# A nanobody against the helical face of ribosomal protein bS6

A glutamate sits among the largely nonpolar side chains of a helical surface on the target, small ribosomal subunit protein bS6 from *Methylibium petroleiphilum*. The binder is a nanobody (VHH) modelled over this surface. None of the binders described here has been made or assayed, and their structures and binding effects are all predictions.

Target sequence: MRHYEIVLLIHPDQSEQVPAMLERYKGLVTAAGGKVHRVEDWGRRQLAYLINKLAKAHYLCLNIECSKETLLELETGFKFNDAVLRHLTVVKSKAETAPSIMMKAVEREESRKAPQPQEAAA

Starting nanobody: EVQLVESGGGLVQPGGSLRLSCVGSGRTSRISSTGWYRQAPGQEPEFLARIFYTGSAIYADSVKGRFTISRDLAKSTVYLQMDYLKPEDTAVYYCNAVVLPNFDQAWGQGTQVTVSS

The two are predicted to dock like this:
């Protein structure tokens, strides 16, 4: 078992699917004896460059503890799912449970700005 | 679709052995892993072992050293060899397959294993 951080870039038109996708990912990890330590939804964000001609993506950040086999299974699924534009996986030395720097920035943005569609998702 | 059928359950004395089989049919090329779970009456399901398409396997600590998962790709079959069986191993045993790309799960109907003293 090792600790991983996975950042997912989801097709912006698939934001309504995110809760179901997260439940499937968490279920895969926990069913095989892993743990999900933190799940962050960073919302739809502007991309620094176009991906598949898209200017935005829905960002998710998962911090999990699982076997390398479970990680490979997750990543294989990401590659074959058209809703997943990109993923980035980083090995971590410990469980990450506190809000990330990005999540703190998201929370500050939401407390200062007028309501927008990303705040209405749920 | 992927369909799974378990077999090989039965009555066995403590210390005995059984080999369970899980035969897959349908679109089995999309299976990324196959696992075994068990459930006794009134209990939550318990993960036992999982074999991945790479051939690697993982085990729950409760069965490590007594249970062995293996496969025969030509027969689309995954096995669970259970040795040194104890009365507390009595349960319905289920196989489960994870199907790509959406991690859909297929479940078999279950096979009863009874270890009686």
């Amino acid at each position: 078992m090792r600790h991983y951080e996975i950042v997912l870039l989801i097709h912006p038109d698939q934001s309504e699917q995110v809760p179901a996708m997260l439940e499937r990912y968490k279920g895969l990890v926990t069913a095989a004896g892993g743990k999900v330590h933190r799940v962050e939804d960073w919302g739809r964000r502007q991309l620094a460059y176009l991906i598949n001609k898209l200017a935005k993506a829905h960002y998710l950040c998962l911090n999990i503890e699982c076997s390398k086999e479970t990680l490979l299974e997750l990543e294989t699924g990401f590659k074959f799912n058209d809703a997943v534009l990109r993923h980035l996986t980083v090995v971590k030395s410990k469980a990450e449970t506190a809000p990330s720097i990005m999540m703190k920035a998201v929370e500050r943005e939401e407390s200062r700005k007028a309501p927008q569609p990303q705040e209405a998702a749920a | 679709e992927v369909q799974l059928v378990e077999s090989g359950g039965g009555l066995v004395q403590p210390g005995g052995s059984l080999r369970l089989s899980c035969v897959g049919s349908g679109r089995t090329s999309r299976i990324s892993s196959t696992g075994w779970y068990r459930q006794a009456p009134g209990q939550e399901p318990e993960f036992l072992a999982r074999i991945f398409y790479t051939g690697s396997a993982i085990y729950a600590d409760s069965v490590k050293g007594r249970f062995t998962i293996s496969r025969d790709l030509a027969k689309s079959t995954v096995y669970l060899q259970m040795d040194y069986l104890k009365p507390e191993d009595t349960a319905v045993y289920y196989c489960n397959a994870v199907v790509l790309p959406n991690f859909d799960q297929a479940w078999g109907q279950g096979t009863q294993v009874t270890v009686s003293s």

Numbering runs sequentially along each chain rather than following an antibody scheme. In the starting model the glutamate, target Glu73, accepts hydrogen bonds from Ser32 and Ser33 of the binder's CDR1 loop. CDR2 lies against target Glu69, while CDR3 covers a patch extending from target Leu28 to Phe80. Each variant is compared with its parent, the best design up to that point.

## 1. Isoleucine in place of Pro101

Isoleucine in place of Pro101 in CDR3 is predicted to weaken binding greatly. The proline rests against target Phe80, whereas the variant cannot be placed reliably on the target. Isoleucine is also nonpolar, so the loss may reflect the ring's shape or its restraint of the backbone. Proline stays.

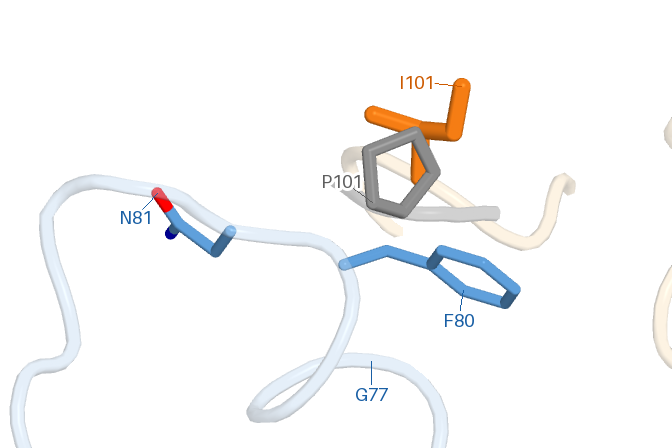
Isoleucine (orange) in place of binder Pro101 (gray), with target Gly77, Phe80 and Asn81 in blue. Each close-up shows one of several predicted models, with close polar atoms joined by dashes; the text counts only contacts that most of the models share.

## 2. Asparagine in place of Ser56

Predicted binding is essentially unchanged with asparagine in place of Ser56 in CDR2. Either side chain lies against target Glu69. Binder Asn102 gains contact with target Arg24, without evident benefit, and the parent is retained.

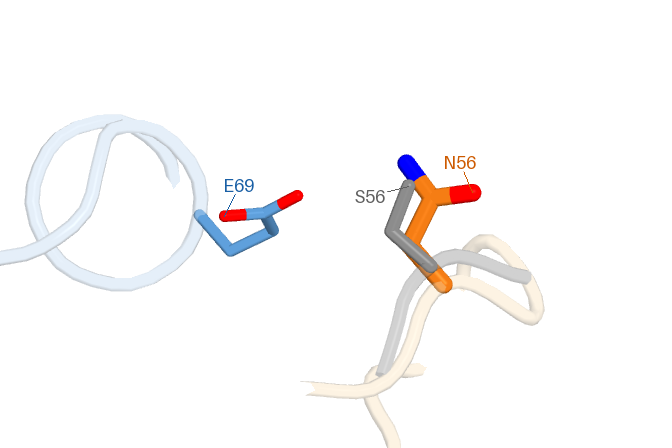
Asparagine in place of binder Ser56, beside target Glu69.

## 3. Glutamate in place of Val98

Glutamate in place of Val98 in CDR3 is predicted to weaken binding severely. Valine touches target Leu28 and Glu73, but the variant yields no dependable model of the complex. A carboxylate here would probably be partly buried beside a leucine and repelled by the target's glutamate. The mutation is dropped.

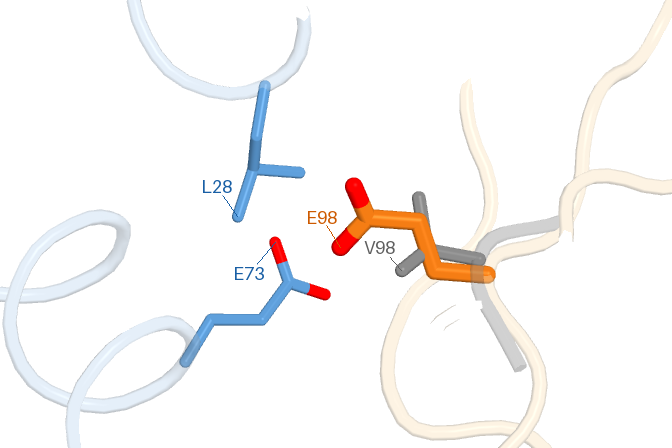
Glutamate in place of binder Val98, overlaid on the parent's pose, with target Leu28 and Glu73.

## 4. Tyrosine in place of Val98

Tyrosine in place of Val98 is predicted to strengthen binding. The ring keeps valine's contact with target Leu28 and exchanges Glu73 for Ala31, which suggests that a broader side chain covers this nonpolar patch better. A new hydrogen bond from binder Tyr53 to target Thr76 may also contribute. This variant becomes the parent.

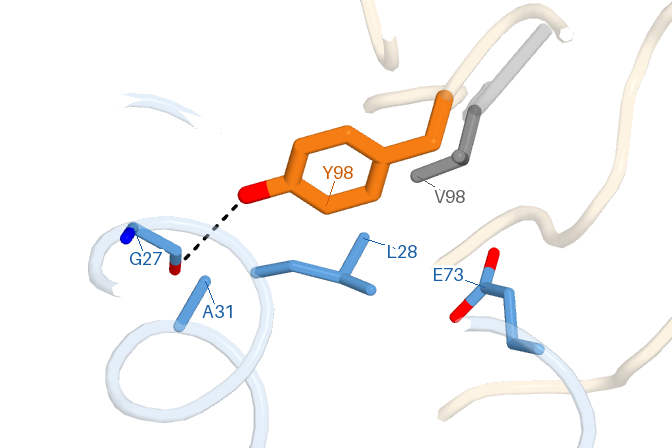
Tyrosine in place of binder Val98, with target Gly27, Leu28, Ala31 and Glu73.

## 5. Tyrosine in place of Phe52

In CDR2, tyrosine in place of Phe52 leaves predicted binding about where it was. The ring still lies across target Glu69 and Glu73, and its hydroxyl adds a hydrogen bond to target Thr70. That bond may only repay the cost of taking the hydroxyl out of water. Phe52 is kept.

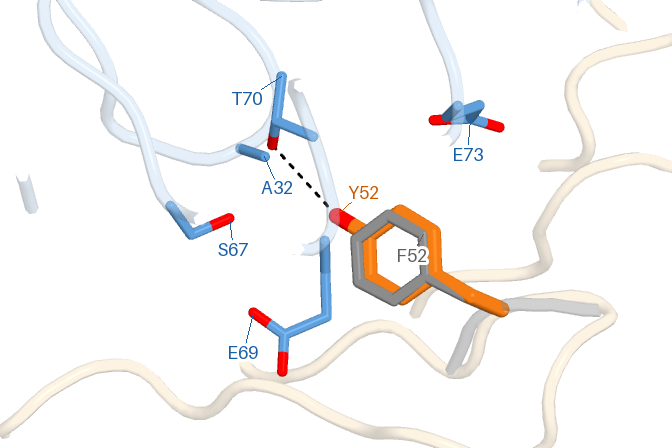
Tyrosine in place of binder Phe52, with target Ala32, Ser67, Glu69, Thr70 and Glu73.

## 6. Alanine in place of Phe103

Binding is predicted to weaken sharply with alanine in place of Phe103 in CDR3. The phenyl ring nestles among target Tyr25, Leu28, Glu73, Leu74 and Gly77, while alanine only grazes Arg24 and Leu28. The mutation probably leaves a hydrophobic hollow unfilled, and a new hydrogen bond from binder Tyr98 to the backbone of target Leu28 does not compensate. The parent stands.

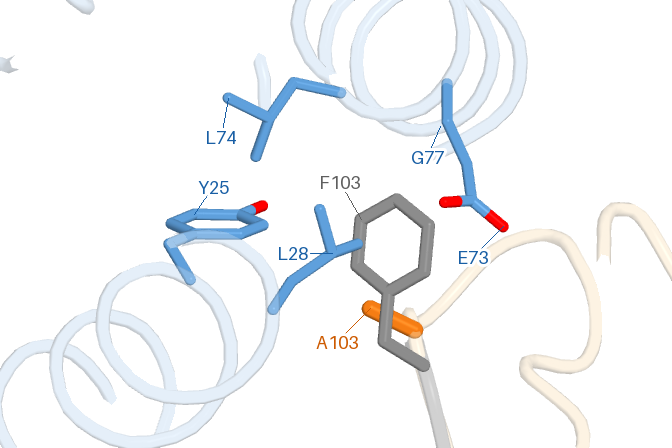
Alanine in place of binder Phe103, with target Tyr25, Leu28, Glu73, Leu74 and Gly77.

## 7. Leucine in place of Phe52

Leucine in place of Phe52 is predicted to weaken binding. It still meets target Glu69 but loses the ring's contact with Glu73, so a shorter, branched side chain seems less able to span them. Framework Phe47 gains contact with target Ala31, which is not enough, and the mutation is set aside.

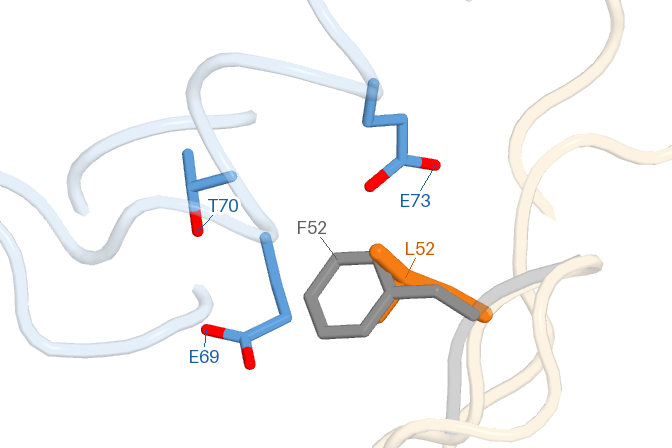
Leucine in place of binder Phe52, near target Glu69, Thr70 and Glu73.

## 8. Alanine in place of Leu100

In CDR3, alanine in place of Leu100 is predicted to weaken binding greatly. In the parent, leucine covers target Thr76 and Phe80; without it, the nanobody's placement becomes uncertain. A methyl group is presumably too small to reach this surface, and the leucine is retained.

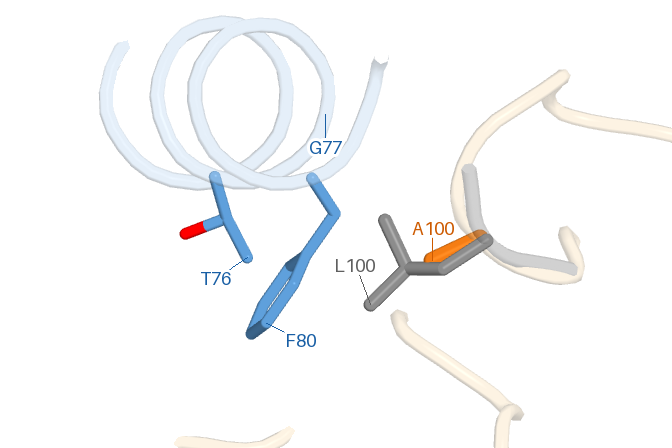
Alanine in place of binder Leu100, with target Thr76, Gly77 and Phe80.

## 9. Glycine in place of Ser32

With glycine in place of Ser32 in CDR1, binding is predicted to weaken. Serine rests on target Glu73 and hydrogen bonds to it, whereas glycine hardly reaches it. Binder Leu100 also loses contact with target Thr76, and the backbone of binder Asn102 loses its hydrogen bond to target Arg24. The missing hydroxyl or added flexibility may thus unsettle CDR3 as well. Serine stays.

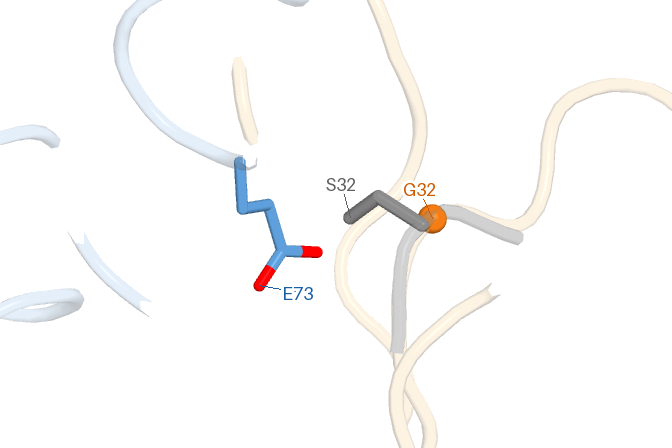
Glycine in place of binder Ser32, beside target Glu73.

## 10. Aspartate in place of Ser56

Aspartate in place of Ser56 has no appreciable effect on predicted binding. It maintains contact with target Glu69 while bringing a like charge close to it. Water may screen the repulsion at this position. The parent is unchanged.

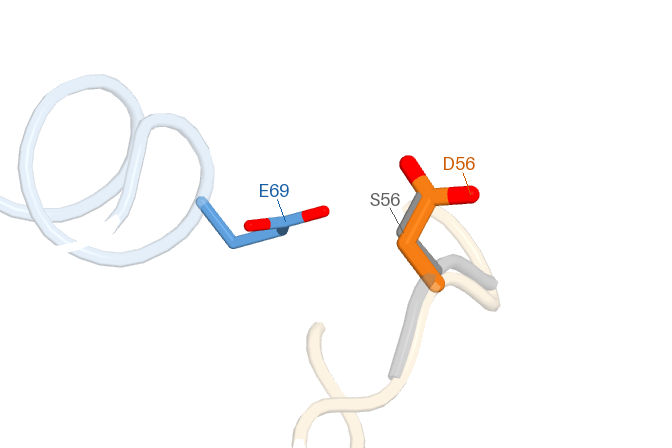
Aspartate in place of binder Ser56, beside target Glu69.

## 11. Threonine in place of Ser33

Threonine in place of Ser33 in CDR1 is predicted to weaken binding severely. Serine hydrogen bonds to target Glu73 through both backbone and side chain, but the variant has no well-defined bound arrangement. Since threonine retains a hydroxyl, its extra methyl group may crowd the site or turn that hydroxyl away. The mutation is discarded.

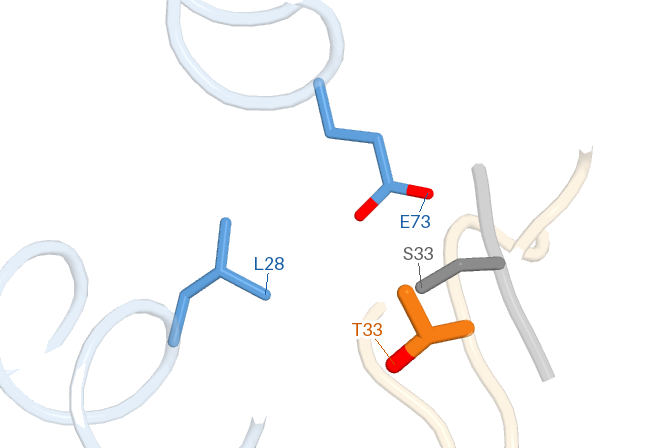
Threonine in place of binder Ser33, with target Leu28 and Glu73.

## 12. Aspartate in place of Pro101

Much weaker binding is predicted for aspartate in place of Pro101. In the current parent, proline touches target Phe80 and Asn81, while aspartate makes no lasting contact. The neighbouring binder Asn102 also loses its hydrogen bonds to target Arg24 and Asn81. Together with the isoleucine result, this suggests that proline holds the loop in shape, and it is kept.

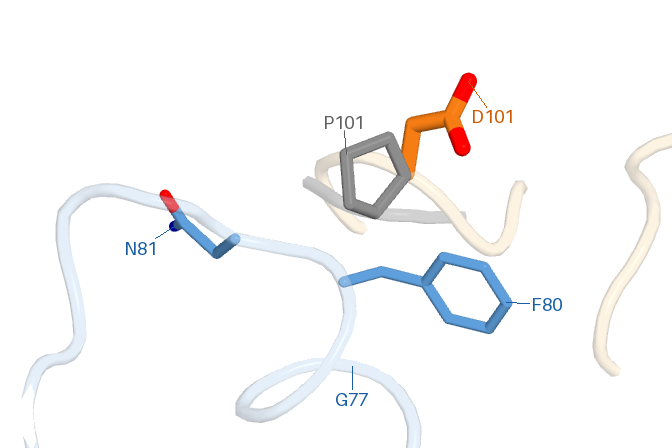
Aspartate in place of binder Pro101, with target Gly77, Phe80 and Asn81.

## 13. Methionine in place of Phe52

Methionine in place of Phe52 is predicted to weaken binding greatly. It touches target Glu69 and Glu73 just as phenylalanine does, although framework Tyr37 loses its hydrogen bond to the backbone of target Ala31. The local contacts do not explain so large a loss, but the tyrosine and leucine results also point to a preference for a flat, rigid ring. Phe52 remains.

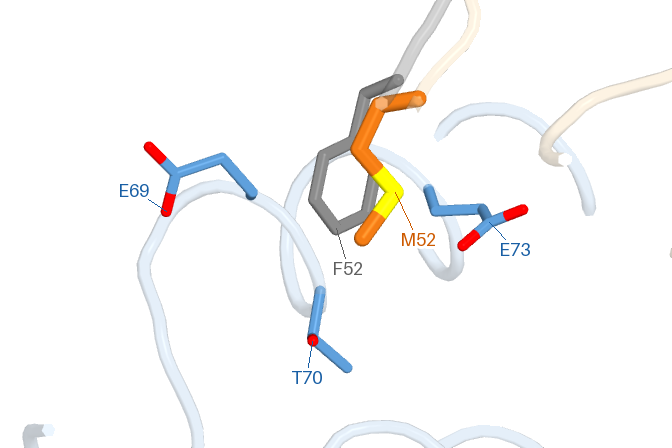
Methionine in place of binder Phe52, near target Glu69, Thr70 and Glu73.

## 14. Phenylalanine in place of Leu100

Binding is predicted to strengthen with phenylalanine in place of Leu100. The ring preserves contact with target Thr76 and Phe80 and extends to Gly77. A helical glycine leaves a shallow depression that a ring could cover, a reading consistent with alanine faring far worse than leucine. The new parent carries Tyr98 and Phe100.

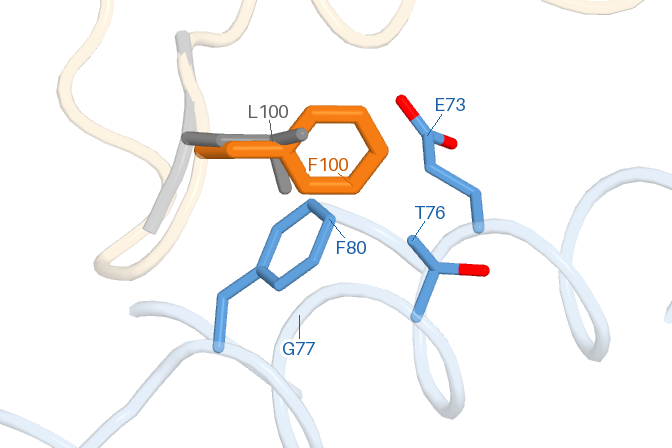
Phenylalanine in place of binder Leu100, with target Glu73, Thr76, Gly77 and Phe80.

## 15. Phenylalanine in place of Tyr98

Phenylalanine in place of Tyr98 is predicted to strengthen binding. The ring remains on target Leu28 and Ala31 and now meets Gly27, while binder Ser56 slips away from target Glu69. Removing the hydroxyl may let the ring settle closer to a nonpolar surface, in keeping with the poor outcome for glutamate. Phe98 is carried forward alongside Phe100.

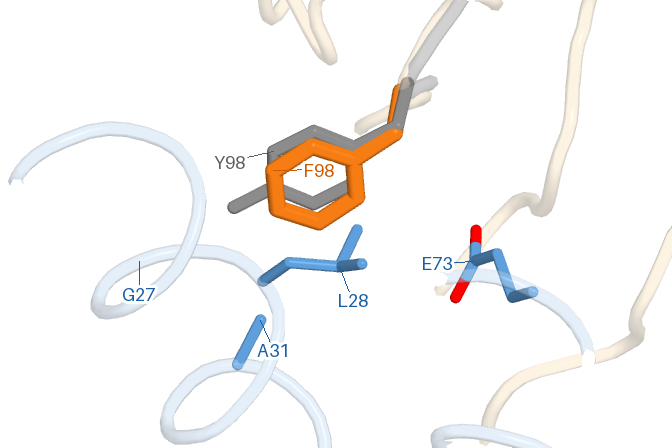
Phenylalanine in place of binder Tyr98, with target Gly27, Leu28, Ala31 and Glu73.

## 16. Glutamine in place of Ser56

Glutamine in place of Ser56 is predicted to leave binding much the same. Serine now only brushes target Glu69, and the longer glutamine does no more. As with asparagine and aspartate, the position appears peripheral, and the parent is retained.

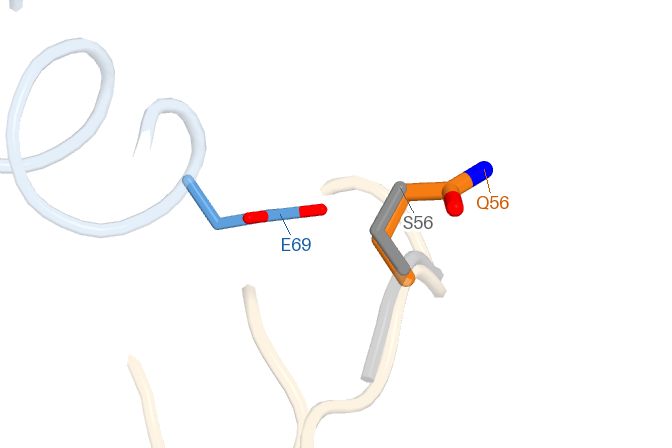
Glutamine in place of binder Ser56, beside target Glu69.

## The resulting design and the target's preferences

The best design is variant 15, with phenylalanine in place of both Val98 and Leu100. Its interface is modelled with confidence, and it is predicted to bind far more strongly than the starting nanobody.

Final nanobody: EVQLVESGGGLVQPGGSLRLSCVGSGRTSRISSTGWYRQAPGQEPEFLARIFYTGSAIYADSVKGRFTISRDLAKSTVYLQMDYLKPEDTAVYYCNAFVFPNFDQAWGQGTQVTVSS

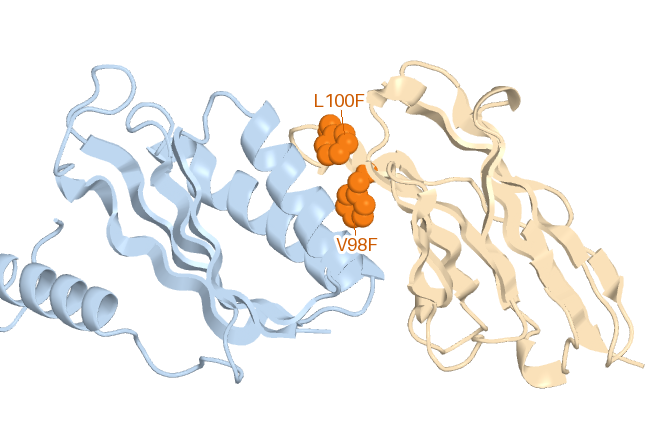
The final complex, with the target in pale blue, the binder in pale orange and the mutated binder side chains, Phe98 and Phe100, as orange spheres.

The predictions favor an aromatic CDR3 laid over the target's small and nonpolar helical residues. Binder Phe98 covers target Gly27, Leu28 and Ala31; binder Phe100 covers target Thr76, Gly77 and Phe80; and binder Phe103 sits between the helices bearing target Leu28 and Leu74. Proline is preferred at binder position 101, probably for its shape. In the final model, binder Asn102 also hydrogen bonds to target Asn81 and binder Asp104 forms a salt bridge with target Arg24, though no variant mutates either.

Around target Glu73, the predictions favor serines at binder positions 32 and 33 as small hydrogen bond donors, and phenylalanine or tyrosine at 52. Binder position 56 tolerates every polar side chain tried. On the same computed evidence, the binder mutations to avoid are acidic residues at 98 or 101, isoleucine at 101, truncation at 32, 100 or 103, branching at 33, and nonaromatic replacements at 52.